Client: Which surface of the target does this minibinder cover?

Consultant: It lies across strands and adjoining loops of MORN repeat-containing protein 3 from Adineta steineri, where aromatic side chains sit among polar and charged ones. All structures and binding outcomes here are computed predictions, not measurements.

Client: The target sequence is MDPDFSDEEDGYTKISHCITRRSDEVTYTNVPKQEEPFPPVQPPPKCTRKKILSTNGTLKLDDGVYTGEILDGRANGRGVLMKWDGHRYEGEFINDMPDGKGILIRLHGSNSTEKIYEGRFLENKFDGQGTFYWSDGSRYQGAWKNNQRHGLGQIIYADGRVRKGQWAYDKLVEELQVSNT

The starting binder is MSRLSFKELLRKYQEEGDAEEVLEELKKVASSEAEKKFAKKFEEAVKKKKAFGEFAEAINEFRQSQ

Modelled complex:
Amino acid sequence: MDPDFSDEEDGYTKISHCITRRSDEVTYTNVPKQEEPFPPVQPPPKCTRKKILSTNGTLKLDDGVYTGEILDGRANGRGVLMKWDGHRYEGEFINDMPDGKGILIRLHGSNSTEKIYEGRFLENKFDGQGTFYWSDGSRYQGAWKNNQRHGLGQIIYADGRVRKGQWAYDKLVEELQVSNT
Amino acid sequence: MSRLSFKELLRKYQEEGDAEEVLEELKKVASSEAEKKFAKKFEEAVKKKKAFGEFAEAINEFRQSQ
Repeated sequence: MDPDFSDEEDGYTKISHCITRRSDEVTYTNVPKQEEPFPPVQPPPKCTRKKILSTNGTLKLDDGVYTGEILDGRANGRGVLMKWDGHRYEGEFINDMPDGKGILIRLHGSNSTEKIYEGRFLENKFDGQGTFYWSDGSRYQGAWKNNQRHGLGQIIYADGRVRKGQWAYDKLVEELQVSNT
Repeated sequence: MSRLSFKELLRKYQEEGDAEEVLEELKKVASSEAEKKFAKKFEEAVKKKKAFGEFAEAINEFRQSQ
């Protein structure tokens, strides 16, 4: 059996690529005690991309009801989380958490929606590039880390004016050139 | 000279951050019961050091309720 392989029927959200001889190039220079030839060593498995095996279904998560791709009993892949607080997340999930590209939406009654945030998530937090929408029609578009504005960004006002700057830990720390468009 | 209204203070937080500075002024200018209640909610968020992404939507909800 051997050496290793553990990921046959794995369905998981990310297919690792492997190098056919990467780890096995390290090879077992297992020198001592082997004067007879090893039993035929199966070649290391060729690095092939395994298909992600997932199903679609519904899960009850801590903060709402998930519908979408499921792997190993968890939300993994694309789906929708209808949250108990009246918000909806649509996008990518890893192990029950928003992770990857997604959109967080506020629901107004049965027929109306408004975006709250659109962009990258990491472990259920705004992280990477994203846009936060304000009810006054303005938005922050830029970098996020751990739910904080952090890095280059800009505020785009409802009238089209733009205010560019550097944020650090949610504070505007340097204003850059202003556009009058 | 910088006596910002409650609404203008929330916009200052929205644009520039610095929640602790804004909170101090919000408490001084809150006048309606809704404003006083929200200022307390804002104070709790600052005390818990909630990030913008954890709290900012509450500002949208407050504005839409006014």

What does the substitution A56P do in the binder's fourth helix?

Consultant: Ala56 rests against target Phe132 and Trp134. The mutant ranks far worse than the start, our initial reference. Proline keeps only Phe132, and binder Glu57 and Asn60 also lose contacts, probably because proline lacks an amide hydrogen and distorts the helix.

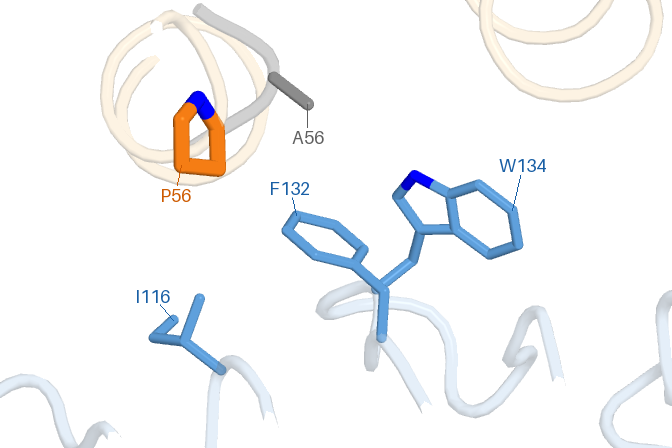
A56P, with the old side chain gray, the new one orange, and target Ile116, Phe132 and Trp134 blue. In every panel, a dashed line is a polar contact in that particular model; the description keeps to bonds found in a majority of the models.

Client: What about Q14S, F52W and N60T together?

Consultant: All three original residues touch target Trp134. Gln14, in the first helix, also hydrogen-bonds to target Asp136 and Ser138. In the fourth, Phe52 nestles among target Phe132, Trp144, Arg149 and Asp170, while Asn60 bonds to target Tyr133 and Ser135. Predicted affinity is far lower. No reliable binding arrangement emerges, so the blame cannot be divided.

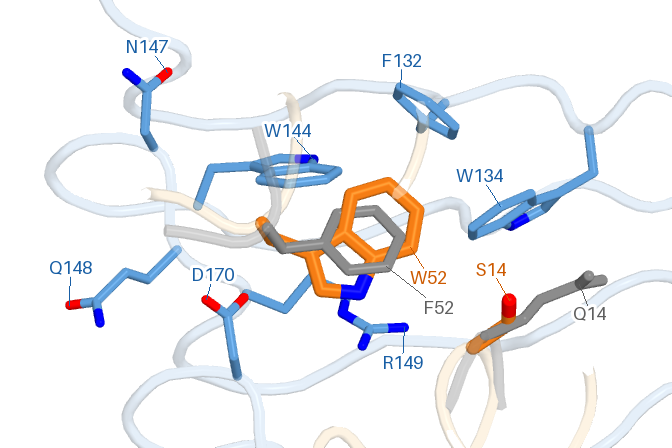
F52W and Q14S laid onto the reference pose, near target Phe132, Trp134, Trp144 and Arg149.

Client: And A51S?

Consultant: Ala51, in the loop before the fourth helix, touches target Asn147 and Gln148. The substitution is predicted to be beneficial and joins the reference. Serine stays against Asn147 and hydrogen-bonds to its backbone, suggesting that a small polar group suits this target loop.

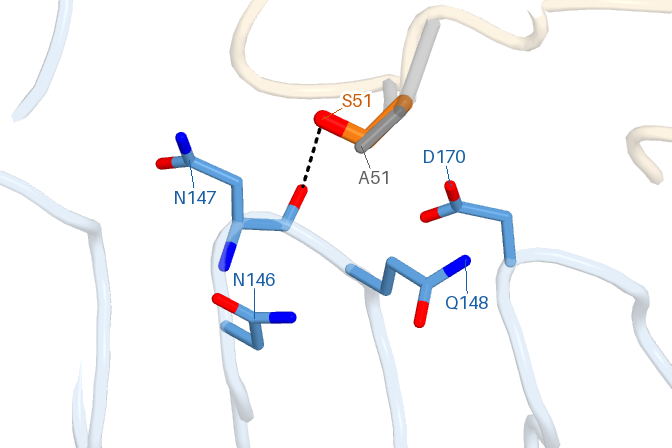
A51S beside target Asn147 and Gln148.

Client: How does Y13R fare?

Consultant: Tyr13, in the first helix, only grazes target Arg149. This mutant scores far below the reference. Arginine forms a salt bridge with target Asp170 but approaches the positive Arg149, and binder Phe52 loses its backbone hydrogen bond to Asp170. Those costs may outweigh the bridge.

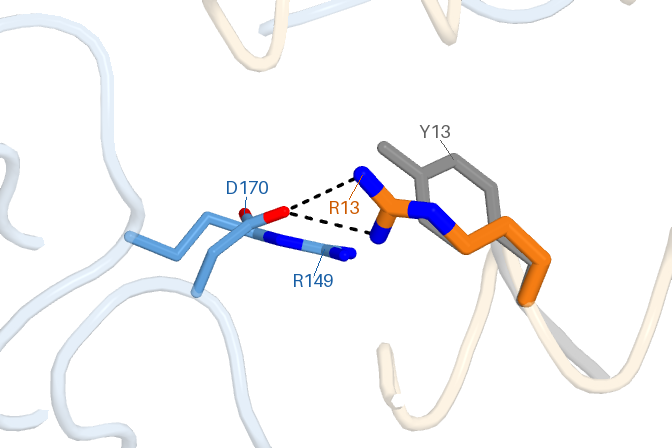
Y13R with target Arg149 and Asp170.

Client: What happens with E16Q and E57Y?

Consultant: Glu16, in the first helix, pairs with target Arg163 and bonds backbone to backbone with target Leu172. Glu57 pairs with target Arg106 and touches Ile116. Together the substitutions are predicted to be neutral, and neither is kept. Both salt bridges disappear, but Gln16 holds Leu172, Tyr57 lies against target His87 and Ile116, and binder Glu61 takes over Arg106, which may compensate.

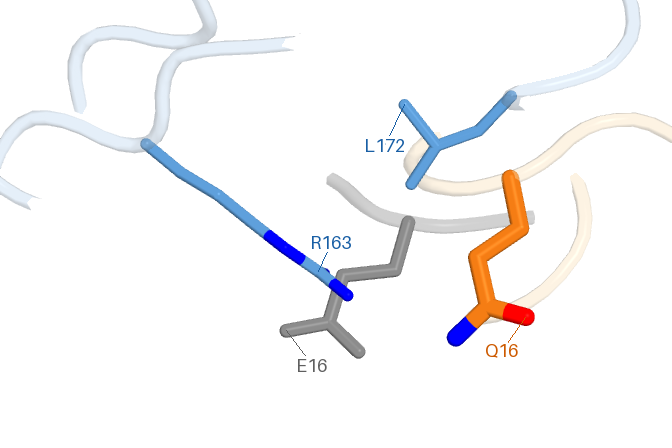
E16Q with target Arg163 and Leu172.

Client: And Y13A with Q14K?

Consultant: Tyr13 skims target Arg149, while Gln14 bonds to it through the backbone and leans on target Trp134. The result is a far poorer predicted binder. Lys14 keeps those contacts and pairs with target Asp136, but binder Arg11 loses that partner, and binder Ser51 and Gly53 lose hydrogen bonds to target Asn147. Either substitution could be unsettling the interface.

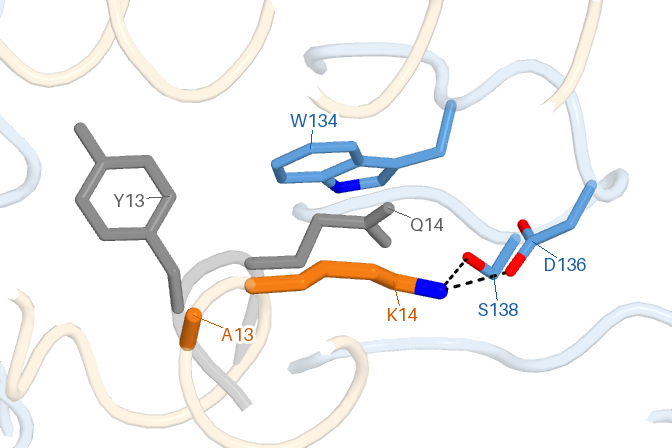
Q14K and Y13A near target Trp134, Asp136 and Ser138.

Client: What about Q14N with E44N?

Consultant: Gln14 has those same contacts, and Glu44, in the third helix, has no lasting partner on the target. The mutant ranks better and becomes the reference. The shorter Asn14 keeps both contacts and adds a hydrogen bond to target Trp134. That is a plausible cause, though E44N may contribute.

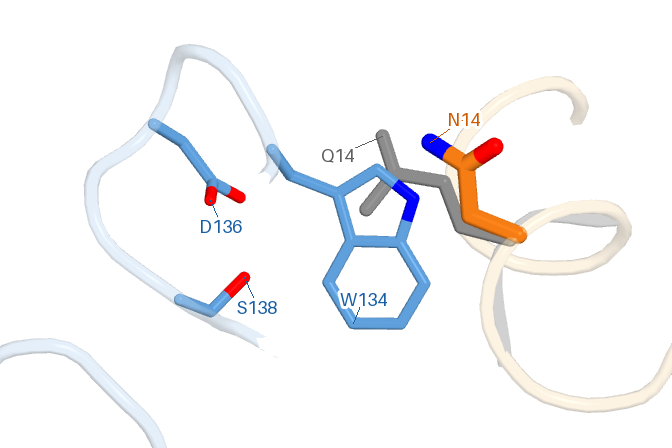
Q14N near target Trp134, Asp136 and Ser138.

Client: How do S2P, F52Y and E61L do?

Consultant: Ser2 sits in a loop off the interface, Phe52 occupies the target's aromatic pocket, and Glu61, in the fourth helix, touches target Arg106. Predicted affinity is higher, so all three carry forward. Tyr52 preserves the pocket contacts and hydrogen-bonds to target Trp134, while binder Asn14 gives up its own bond there. Pro2 stays uninvolved, and Leu61 scarcely reaches Arg106. The added hydroxyl may help, but its effect is not isolated.

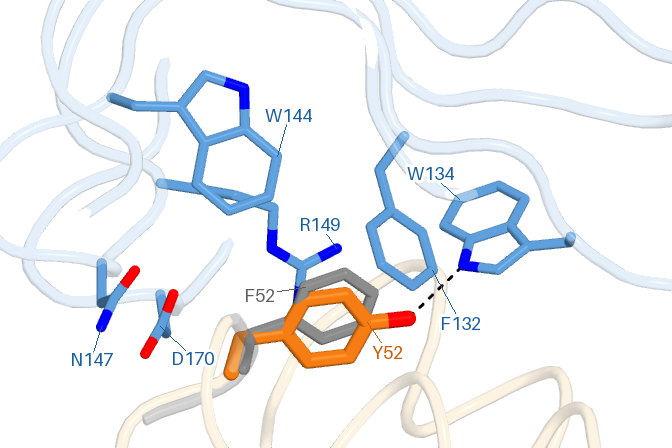
F52Y among target Phe132, Trp134, Trp144, Arg149 and Asp170.

Client: What does G17S do?

Consultant: Gly17, in the loop after the first helix, brushes target Arg149, Asp170 and Lys171. The mutant scores below the reference. Serine makes the same faint contacts, but binder Tyr52 loses touch with target Phe132. Perhaps glycine permits a turn that helps seat the binder.

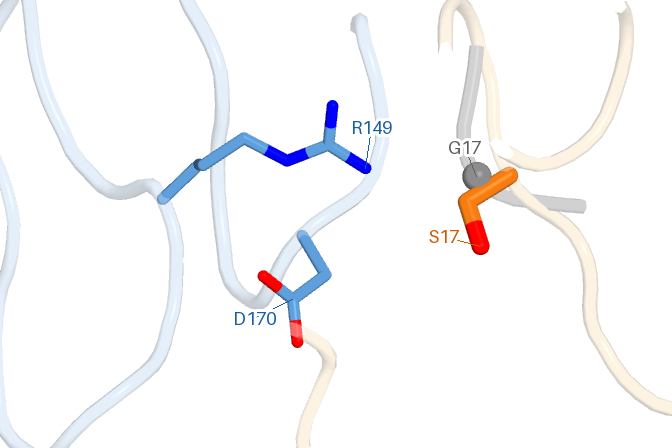
G17S near target Arg149 and Asp170.

Client: And E16R with E57Q?

Consultant: These glutamates pair with target Arg163 and Arg106, respectively. The combination is predicted to be strongly deleterious, and the binder cannot be placed with confidence. Since E16Q with E57Y tolerates losing both bridges, repulsion between binder Arg16 and target Arg163 is a reasonable suspect. The binder also no longer has Glu61 to compensate.

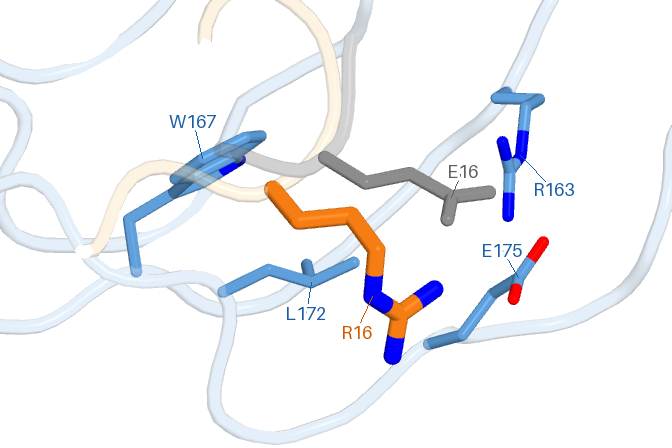
E16R with target Arg163, Trp167 and Leu172.

Client: What about S51T and E54R?

Consultant: Ser51 rests on target Asn147, which Glu54, in the fourth helix, hardly reaches. This mutant ranks far worse. Thr51 touches both Asn147 and Gln148, Arg54 finds no stable partner, and binder Tyr52 loses its packing against target Trp134. The branched threonine might displace the neighboring ring, though the charge reversal could also matter.

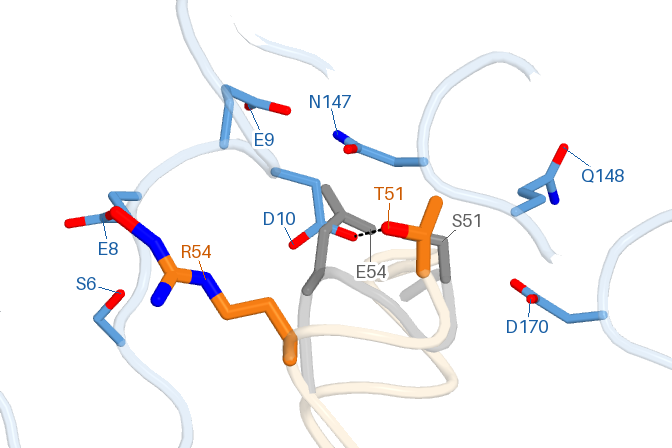
S51T and E54R with target residues including Asn147, Gln148 and Asp170.

Client: How do R11G and Y13F fare?

Consultant: In the first helix, Arg11 lightly touches target Asp136, as Tyr13 does Arg149. Predicted affinity is much lower, with no dependable pose. Such faint contacts do not explain it, although glycine may destabilize the helix.

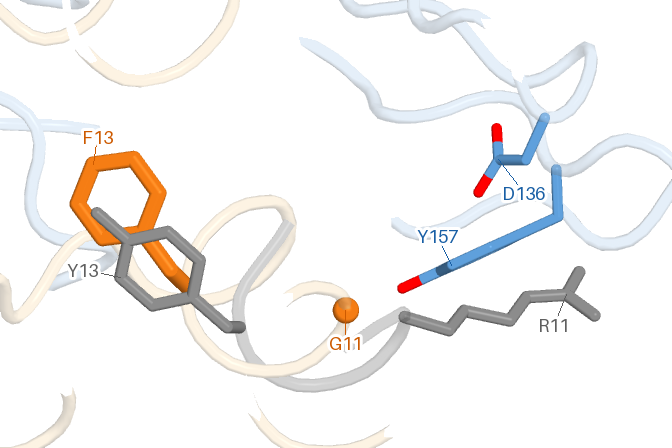
R11G and Y13F with target Asp136 and Tyr157.

Client: And E16T with Y52W?

Consultant: Glu16 engages target Arg163 and Leu172, while Tyr52 fills the pocket and bonds to target Trp134. The mutant is a much poorer predicted binder. Thr16 retains only the backbone bond to Leu172. Trp52 keeps the pocket contacts without the Trp134 hydrogen bond, and binder Glu15 loses its backbone bond to target Trp167. Extra bulk at 52 or reduced packing at 16 could be responsible.

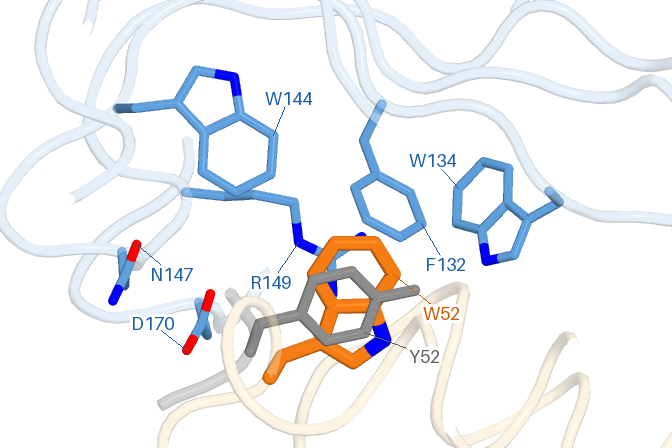
Y52W among target Phe132, Trp134, Trp144 and Asp170.

Client: What happens with N60M and Q64L?

Consultant: Along the fourth helix, Asn60 hydrogen-bonds to the backbone of target Tyr133 and Ser135, and Gln64 to target Glu114. The pair scores far below the reference. Met60 lies against target Arg106 and Phe132, and Leu64 against Ser135, but those hydrogen bonds vanish. Hydrophobic side chains probably leave this polar edge unsatisfied.

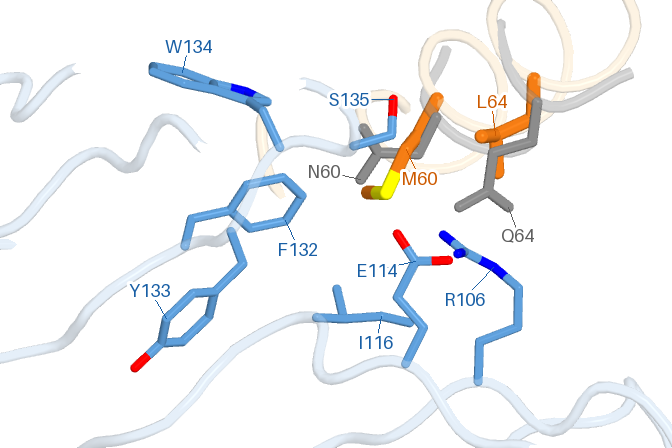
N60M and Q64L near target Arg106, Glu114, Phe132, Tyr133 and Ser135.

Client: And E16I, N60R and L61E?

Consultant: Glu16 pairs with target Arg163, Asn60 holds the backbone around target Trp134, and Leu61 grazes target Arg106. The mutant ranks far worse. Ile16 keeps target Leu172 but loses Arg163, and Glu61 makes little contact. Arg60 bonds to target Glu114, Tyr133 and Ser135, yet sits near the positive Arg106 and leaves Trp134. Repulsion and lost packing may outweigh the new salt bridge.

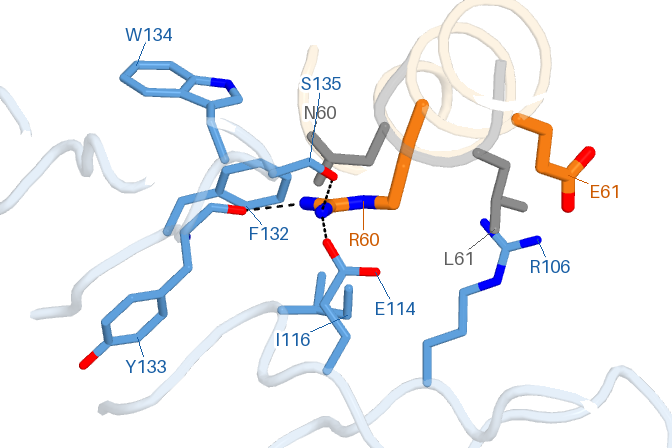
N60R and L61E near target Arg106, Glu114, Tyr133 and Ser135.

Client: Which design is best overall?

Consultant: The one carrying S2P, Q14N, E44N, A51S, F52Y and E61L. It ranks far better than the start, with a confidently predicted interface. Its sequence is MPRLSFKELLRKYNEEGDAEEVLEELKKVASSEAEKKFAKKFENAVKKKKSYGEFAEAINLFRQSQ

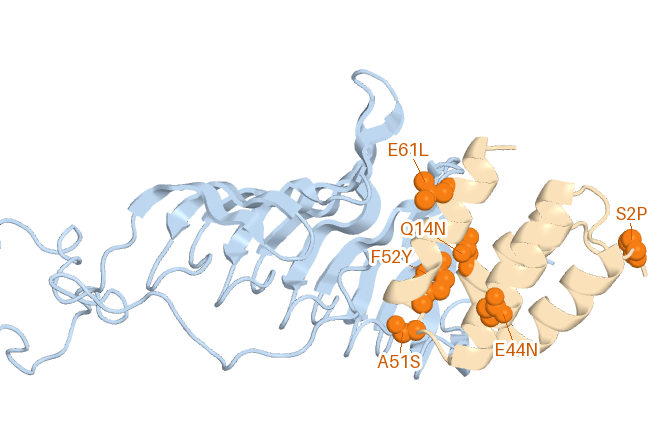
The final complex, with the target pale blue, the binder pale orange and the changed side chains as orange spheres.

Client: So what does this target want from a binder?

Consultant: The predictions favor an aromatic ring at binder position 52, tyrosine in the best design, set among target Phe132, Trp134 and Trp144, with a small alanine nearby at 56. Around it they favor compact polar residues: Ser51 against target Asn147, Asn14 against Trp134, and Asn60 on the backbone of Tyr133 and Ser135. Only the serine's benefit is seen in isolation.

Farther out, binder Glu15 and Glu16 meet target Arg163, Asp18 meets Lys171, Glu57 meets Arg106, and Gln64 meets Glu114, although the charges at 16 and 57 can be replaced in one combination. Backbone hydrogen bonds tie binder positions 16 and 53 to target Leu172 and Asn147.

The predictions disfavor proline at binder position 56, serine in place of Gly17, and arginine at 13. From combined substitutions, and so less certainly, they also argue against tryptophan at 52, hydrophobic residues at 60 and 64, and arginine at 16 or 60, where it would face the target's own positive charges.